# Substitutions in a nanobody against a GntR-type protein

The target is a protein from Rhodobacterales that contains a GntR-type helix-turn-helix domain. The site of interest combines a patch of strands with the loops around it.

Target sequence: MVQRAKSLTTQVFEELLDDIVLGRRASGTMLSEKAVSQEFGTSKTPVREAFVQLQGLGLVDVLPQRGCLVFSPTVEQVRHLSEMRVILECAAMELAMERAGPATIKALRKHYDRMESRMEAGKHTEFGREDNAFHRVFFEHAGNPALIEAHGLFAPRLQALRTNLQSSDGYLLSKAQADHLAIIEGLENADMDAATTALKKHVSRMIDKYETEGVLLSSATG

Starting nanobody: QVQLQESGGGLVQAGGSLRLSCAASGSSSPPYLVDWDRQAPGKQRELVATILVNGRTNYADSVKGRFTISRDNAKNTVYLQMNSLKPEDTAVYYCNAYEKDMGGTITGYWGQGTQVTVSS

Here is the predicted structure of the unmutated complex.
Amino acid sequence: MVQRAKSLTTQVFEELLDDIVLGRRASGTMLSEKAVSQEFGTSKTPVREAFVQLQGLGLVDVLPQRGCLVFSPTVEQVRHLSEMRVILECAAMELAMERAGPATIKALRKHYDRMESRMEAGKHTEFGREDNAFHRVFFEHAGNPALIEAHGLFAPRLQALRTNLQSSDGYLLSKAQADHLAIIEGLENADMDAATTALKKHVSRMIDKYETEGVLLSSATG
Amino acid sequence: QVQLQESGGGLVQAGGSLRLSCAASGSSSPPYLVDWDRQAPGKQRELVATILVNGRTNYADSVKGRFTISRDNAKNTVYLQMNSLKPEDTAVYYCNAYEKDMGGTITGYWGQGTQVTVSS
Repeated sequence: MVQRAKSLTTQVFEELLDDIVLGRRASGTMLSEKAVSQEFGTSKTPVREAFVQLQGLGLVDVLPQRGCLVFSPTVEQVRHLSEMRVILECAAMELAMERAGPATIKALRKHYDRMESRMEAGKHTEFGREDNAFHRVFFEHAGNPALIEAHGLFAPRLQALRTNLQSSDGYLLSKAQADHLAIIEGLENADMDAATTALKKHVSRMIDKYETEGVLLSSATG
Repeated sequence: QVQLQESGGGLVQAGGSLRLSCAASGSSSPPYLVDWDRQAPGKQRELVATILVNGRTNYADSVKGRFTISRDNAKNTVYLQMNSLKPEDTAVYYCNAYEKDMGGTITGYWGQGTQVTVSS
């Protein structure tokens, strides 16, 4: 099998995806084909194609004659995405423990320890990468590639939401770690109800934060 | 079909205030994104302010601190409050809106414009 170089479209797509997910391009920012093509040293065609791919993931909206708007969800959209995350991740967690329990717990603890180290060192971007990897463990050990594919439709948007929150509040990192530990301990004690309850609590913190900010944003009186 | 109607323009002395309105008819939901643009005679069209359906706003540097974009979803109307007006704010002001349907398709609508004249 021959490995091929990535197309210009793929290179632009992957770089913009990382920028959005890691917070280097802020939510609500308007991107232009001209500015992005100049940045990458390409024509506008691979940029336009990359924008279409990002739109398919819900990470941007292409506005005719205006530009490309980076994902800027409403509180309701955050709630809906968070509900889907819980549904998929709880199902993945059950399968992972049924099919590969010891390996699942080992992987979770590895990422938990790395997150502790990154938090203590103030490396918030690296914390975010390990956090995403922690939650991916369930899907990686669930033994169902279709579940990985379904999760992939939502994961980039969920990662972008988390990054936006993390960049502004180190307190949320310590709360996230308490939730992660509760998940691990629930699974180690063969208590799926405790583990899923801890996951739901973990996700609800994200929703609560957006609801607070969304309430302020929706006020007409300011 | 969505139709946009701008109003609230007129003649005002420098330092004065005006509030522009952009009323949308033919849609049961708030627009996904609304812009106010302006075009002075002989000049390029300029983006003035933006409001997203989630309430986020952006402003051109030339109007920050003086102009405020807001919306009233019950009336399906977007406002541009213009304070501390200057002669260089004289322009035709246009309202442009974008709808996003259930399938993610985005359609744009453009208003006819309303004249704002600021006398020295």

Every structure and outcome here is a computational prediction, and none comes from an assay. Residues are numbered sequentially along each chain, without an antibody numbering scheme. Each mutant is made from, and compared with, the best design so far, called the incumbent. Substitutions are always in the binder.

## p.Tyr98Ser

Tyr98 in CDR3 lies against the target's Leu63, Pro64 and Arg66, and hydrogen-bonds to the Pro64 backbone. Does p.Tyr98Ser weaken the interaction?

Result: Yes, predicted binding is much weaker, and no reliable binding mode emerges. Serine keeps a hydroxyl but probably lacks the reach and surface to replace the ring.

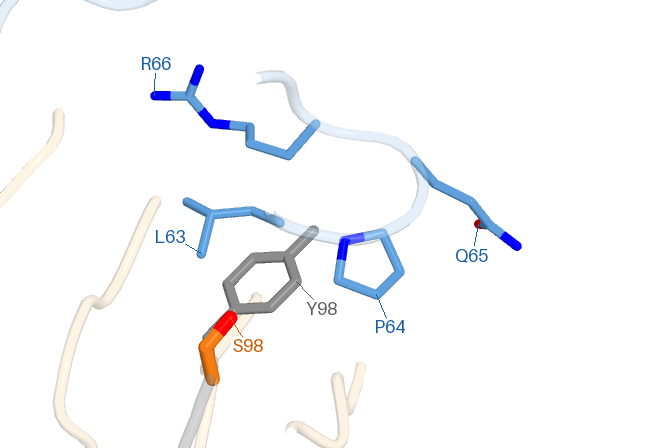
p.Tyr98Ser overlaid on the earlier pose, with the old side chain gray, the new one orange, and target Leu63, Pro64, Gln65 and Arg66 blue. Only one of the repeated predictions is pictured each time, with dashes for its possible hydrogen bonds; a bond that most other predictions lack is treated as absent in the text.

## p.Ile106Arg

Ile106 in CDR3 rests on the target's Asp61, Leu63 and Pro64. Does p.Ile106Arg hurt or help?

Result: It hurts predicted binding badly, leaving the binder's placement uncertain. Arginine could in principle pair with Asp61, but a long, charged chain seems a poor replacement for compact, nonpolar packing.

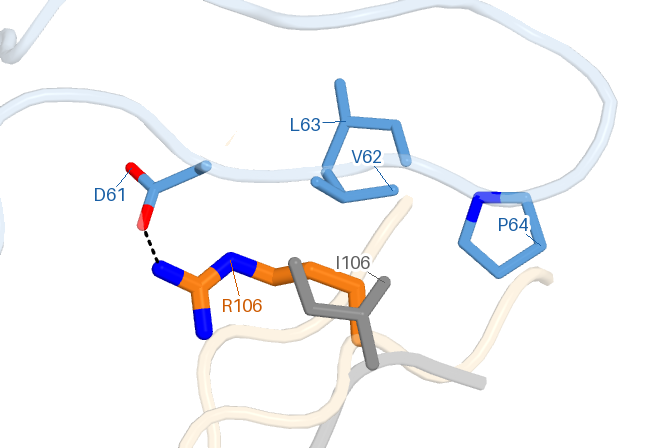
p.Ile106Arg beside target Asp61, Val62, Leu63 and Pro64.

## p.Leu33Glu

Leu33 in CDR1 only grazes the target's Met30, Leu63 and Leu69. How does the p.Leu33Glu mutant bind compared with the incumbent?

Result: It is predicted to bind more weakly, with no dependable pose. A short carboxylate side chain may be costly to strip of water among these nonpolar neighbours.

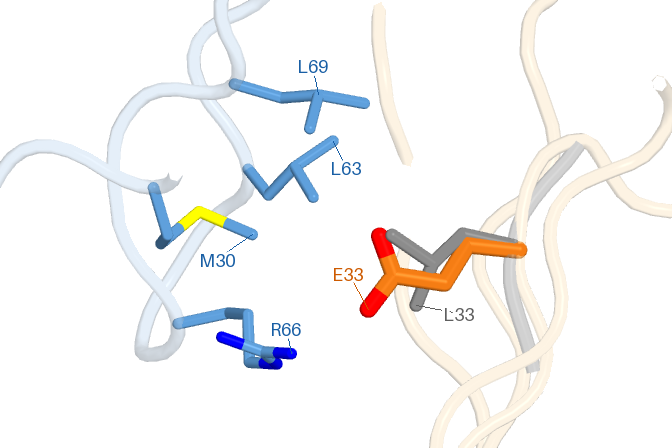
p.Leu33Glu overlaid on the earlier pose, near target Met30, Leu63, Arg66 and Leu69.

## p.Leu33Arg

Does p.Leu33Arg, at that same lightly engaged leucine, weaken the interaction?

Result: No, the modelled interaction is essentially unaffected. Arg33 leans on target Leu63, though its charge sits near the like-charged target Arg66. Binder Asp37 gains a salt bridge to Arg66, and binder Trp110 meets target Gln65. Meanwhile the binder loses Asp35's packing and Thr50's hydrogen bond with Arg66, and Leu52's contact with target Leu69. These changes may roughly cancel.

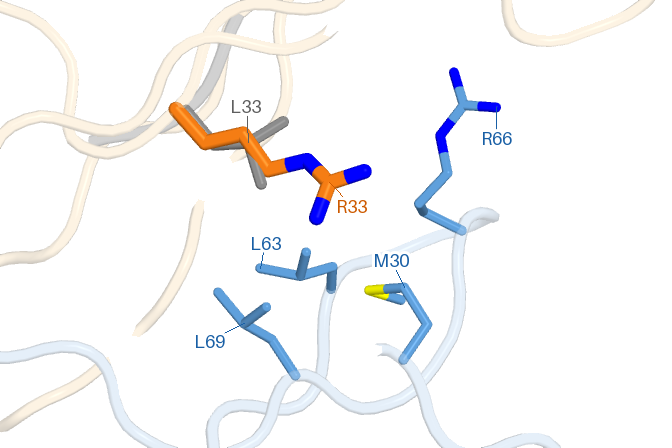
p.Leu33Arg near target Met30, Leu63, Arg66 and Leu69.

## p.Thr50Leu

Thr50 in CDR2 hydrogen-bonds to the target's Arg66. Does p.Thr50Leu hurt or help?

Result: Neither, by prediction. Leu50 gives up the bond and just brushes target Met30, and binder Asp35 stops packing against Arg66. The Asp37–Arg66 salt bridge and Trp110–Gln65 contact appear again and may compensate.

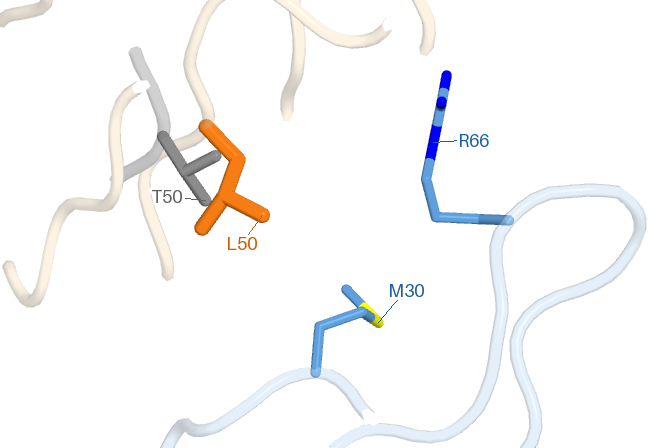
p.Thr50Leu near target Met30 and Arg66.

## p.Asn54Tyr

Asn54 in CDR2 hydrogen-bonds to the target's Ser72 and to the backbone of Ser72 and Pro73, while touching Pro73 and Thr74. How does the p.Asn54Tyr mutant compare?

Result: It is expected to bind more weakly, and its pose is unresolved. A bulky ring probably cannot reproduce the close hydrogen bonds of a small amide.

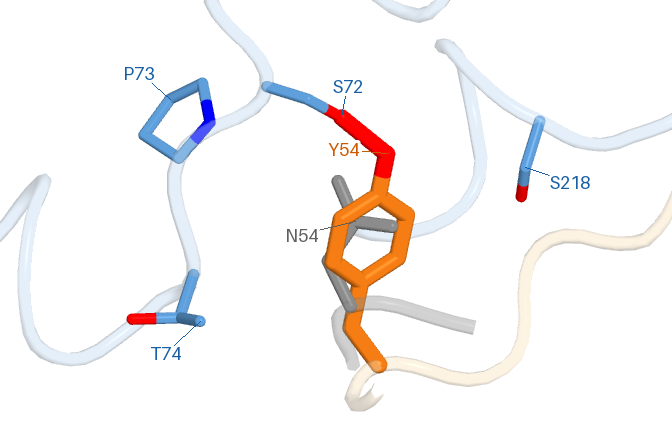
p.Asn54Tyr beside target Ser72, Pro73, Thr74 and Ser218.

## p.Leu33Phe

Binder Leu33 still skims target Met30, Leu63 and Leu69. Does p.Leu33Phe weaken the interaction?

Result: Yes, it weakens the computed interaction, and no convincing arrangement is found. Since arginine is tolerated, length alone is unlikely to be the problem; a rigid ring may fit poorly where a flexible chain can adjust.

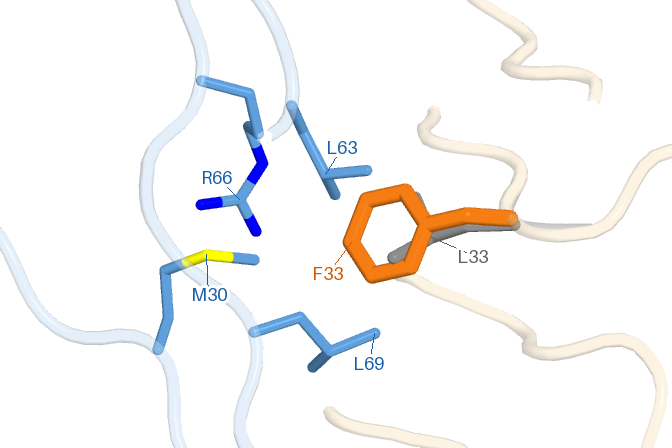
p.Leu33Phe near target Met30, Leu63, Arg66 and Leu69.

## p.Ile106Val

Does p.Ile106Val, which trims one carbon from the side chain on target Asp61, Leu63 and Pro64, hurt or help?

Result: Neither; predicted binding stays about the same. Val106 lets go of Pro64 but keeps Asp61 and Leu63. Like isoleucine, it is nonpolar and branches at the beta carbon, which may preserve the fit.

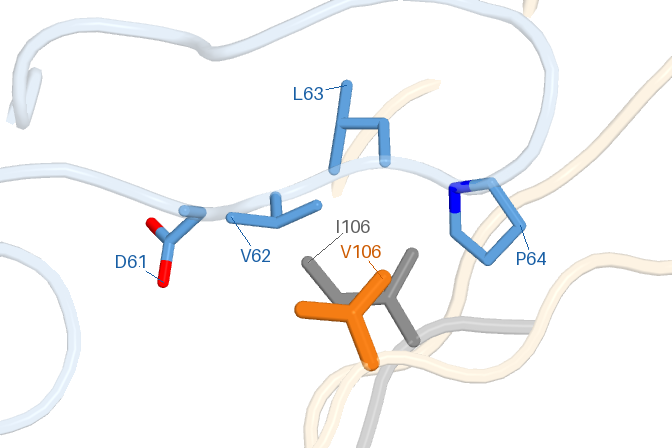
p.Ile106Val beside target Asp61, Val62, Leu63 and Pro64.

## p.Asn54Lys

Binder Asn54 holds the target's Ser72–Thr74 loop through hydrogen bonds and packing. How does the p.Asn54Lys mutant compare?

Result: It binds more weakly in the prediction, without a trustworthy pose. Lysine can donate hydrogen bonds, but, like tyrosine, it probably puts its polar group too far out.

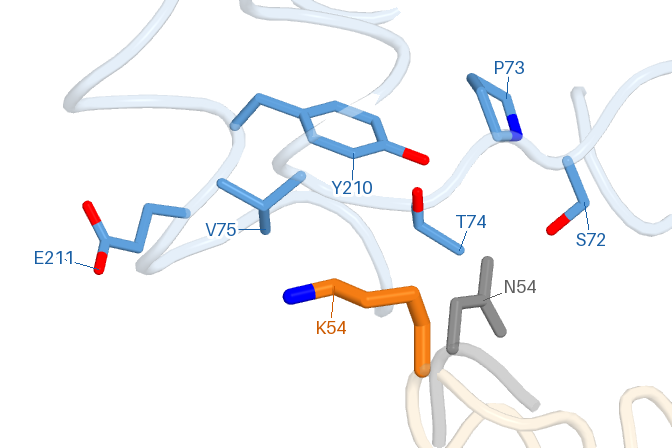
p.Asn54Lys near target Ser72, Pro73, Thr74, Val75, Tyr210 and Glu211.

## p.Ile106Gln

Does p.Ile106Gln, which puts a neutral amide where isoleucine meets target Asp61, Leu63 and Pro64, weaken the interaction?

Result: Yes, the predicted loss is large, and the binder finds no clear placement. Charge therefore seems not to be the whole explanation for arginine: both replacements are polar and lack the beta branch.

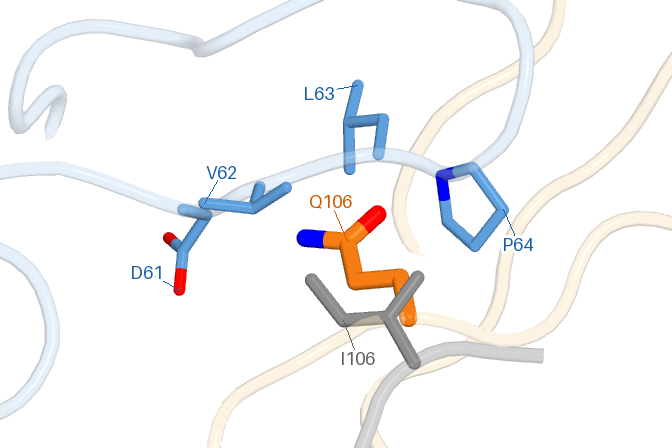
p.Ile106Gln overlaid on the earlier pose, beside target Asp61, Val62, Leu63 and Pro64.

## p.Arg56Tyr

Arg56 in CDR2 touches the target's Ser27 and hydrogen-bonds to its backbone. Does p.Arg56Tyr hurt or help?

Result: It helps predicted binding, and this mutant becomes the incumbent. Tyr56 trades Ser27 for a hydrogen bond to the backbone of target Val215 and packing against Leu216. Covering that nonpolar side chain plausibly accounts for the gain.

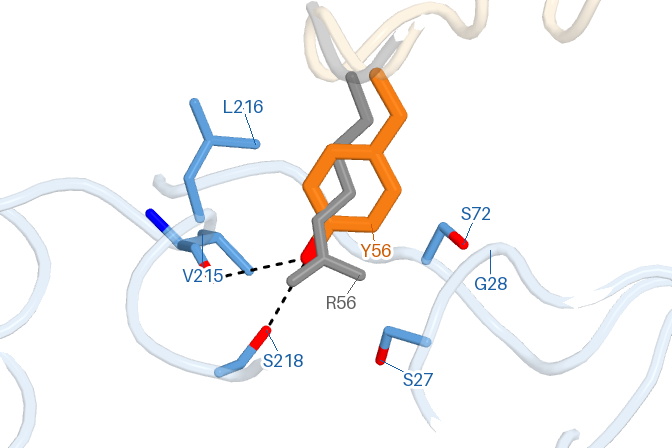
p.Arg56Tyr near target Ser27, Gly28, Ser72, Val215, Leu216 and Ser218.

## p.Leu52Phe

Leu52 in CDR2 sits against the target's Leu69. How does the p.Leu52Phe mutant compare with the new incumbent?

Result: It is predicted to bind more weakly. Yet Phe52 keeps Leu69 and adds target Gly28, and binder Ile106 regains a contact with target Pro64 that has lapsed in the incumbent. The contacts do not explain the loss.

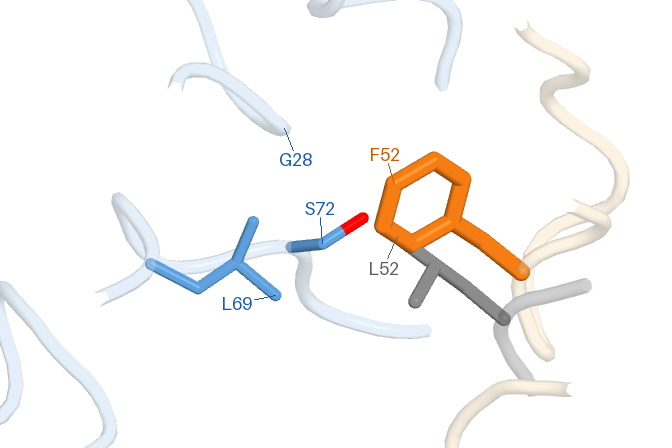
p.Leu52Phe beside target Gly28, Leu69 and Ser72.

## p.Leu52Ile

Does p.Leu52Ile, which moves the branch of the side chain resting on target Leu69, weaken the interaction?

Result: No, the modelled interaction tightens, and p.Leu52Ile joins p.Arg56Tyr in the incumbent. Ile52 touches target Gly28 and Leu69, just as phenylalanine does. The difference is presumably one of shape, with a compact, beta-branched side chain fitting more comfortably.

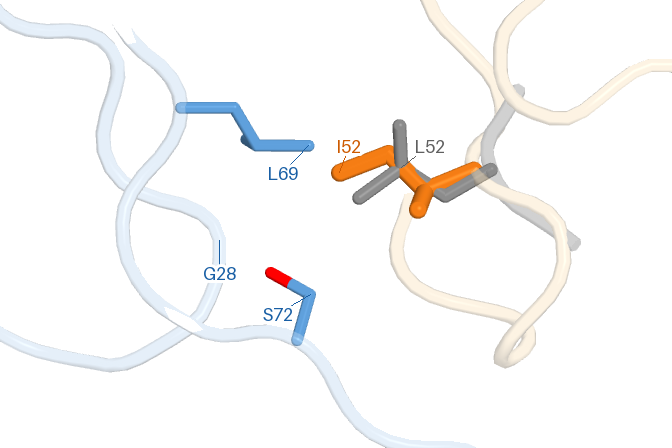
p.Leu52Ile beside target Gly28, Leu69 and Ser72.

## p.Ile106Leu

In this incumbent, binder Ile106 contacts target Asp61 and Leu63. Does p.Ile106Leu hurt or help?

Result: It hurts greatly in the prediction. Leu106 keeps both partners, but binder Leu33 loses its packing on Leu63, and binder Lys100 its packing on Asp61. Being nonpolar is apparently not enough: the beta branch shared by isoleucine and valine may help keep neighbouring side chains seated.

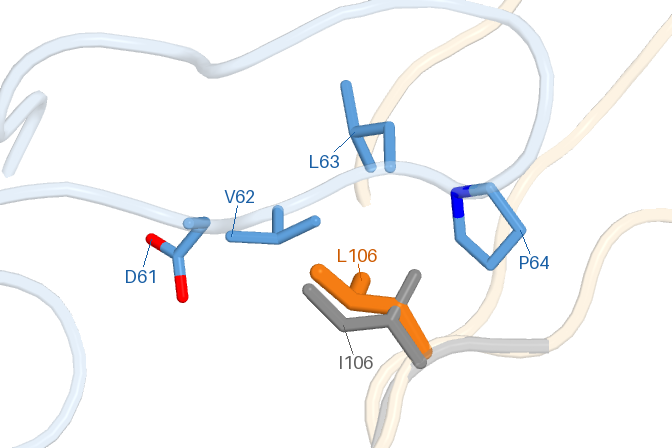
p.Ile106Leu beside target Asp61, Val62, Leu63 and Pro64.

## p.Tyr56Ile

Binder Tyr56 now lies against target Gly28 and Leu216. How does the p.Tyr56Ile mutant compare?

Result: It is expected to bind more tightly and becomes the incumbent, retaining Ile52. Ile56 keeps both contacts and adds target Ser27. Binder Leu47, in the framework, also gains packing on target Arg66, as does binder Asn54 on target Pro73. This position seems to reward nonpolar contact, and a smaller side chain may let the binder settle closer.

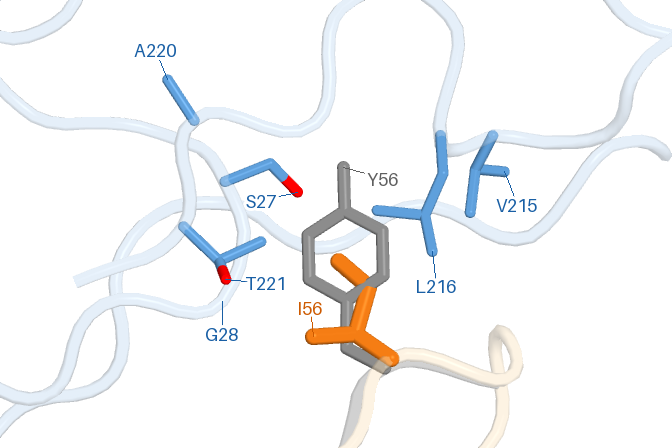
p.Tyr56Ile near target Ser27, Gly28, Val215, Leu216, Ala220 and Thr221.

## p.Tyr32Asp

Tyr32 in CDR1 hydrogen-bonds to the target's Asp61 and packs against Asp61, Leu63 and Leu69. Does p.Tyr32Asp weaken the interaction?

Result: Yes, predicted binding falls sharply, so the incumbent stands. Asp32 makes no lasting contact with the target, although binder Val53 picks up target Thr74. Losing the ring and bringing a negative charge toward Asp61 probably both contribute.

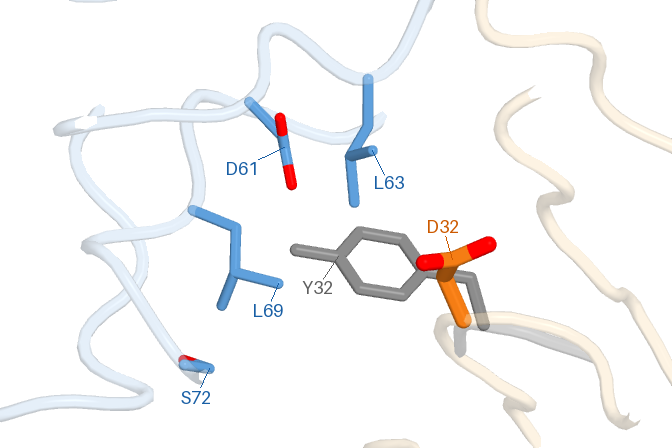
p.Tyr32Asp near target Asp61, Leu63, Leu69 and Ser72.

## The resulting design

The best design carries p.Leu52Ile and p.Arg56Ile, the latter reached by way of tyrosine. It is predicted to bind far better than the starting nanobody, with moderate confidence in the modelled interface.

Final sequence: QVQLQESGGGLVQAGGSLRLSCAASGSSSPPYLVDWDRQAPGKQRELVATIIVNGITNYADSVKGRFTISRDNAKNTVYLQMNSLKPEDTAVYYCNAYEKDMGGTITGYWGQGTQVTVSS

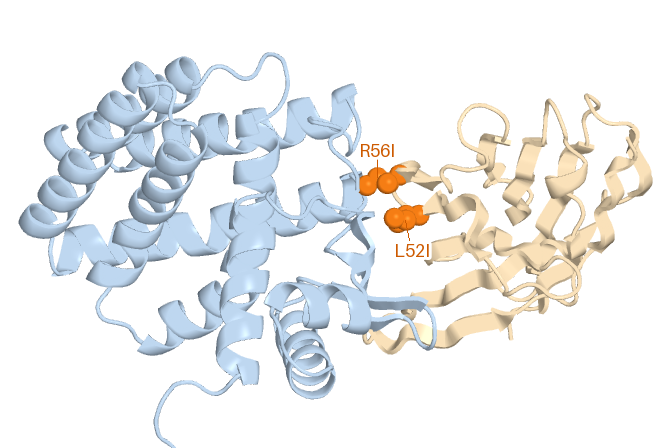
The final complex, with the target pale blue, the binder pale orange and the side chains that differ from the start as orange spheres.

## What does this target want from a binder?

The predictions favor covering the target's Asp61, Leu63, Pro64 and Leu69 with tyrosines at binder positions 32 and 98, whose rings pack and whose hydroxyls can hydrogen-bond. Position 106 suits a beta-branched, nonpolar residue, either isoleucine or valine. Binder Lys100 and Asp35 form salt bridges with target Asp61 and Arg66 respectively, though neither is tested by substitution.

In CDR2, the predictions favor asparagine at 54 for bonding to the target's Ser72–Pro73 backbone. They also favor isoleucine at 52, against target Gly28 and Leu69, and at 56, against target Ser27, Gly28 and Leu216. Position 50 accepts threonine or leucine, and position 33 leucine or arginine.

They argue against small polar replacements for the two tyrosines, arginine, glutamine or leucine at 106, tyrosine or lysine at 54, glutamate at 33, and phenylalanine at 33 or 52. Shape appears to matter as much as chemical class here, since even exchanging leucine and isoleucine changes predicted binding.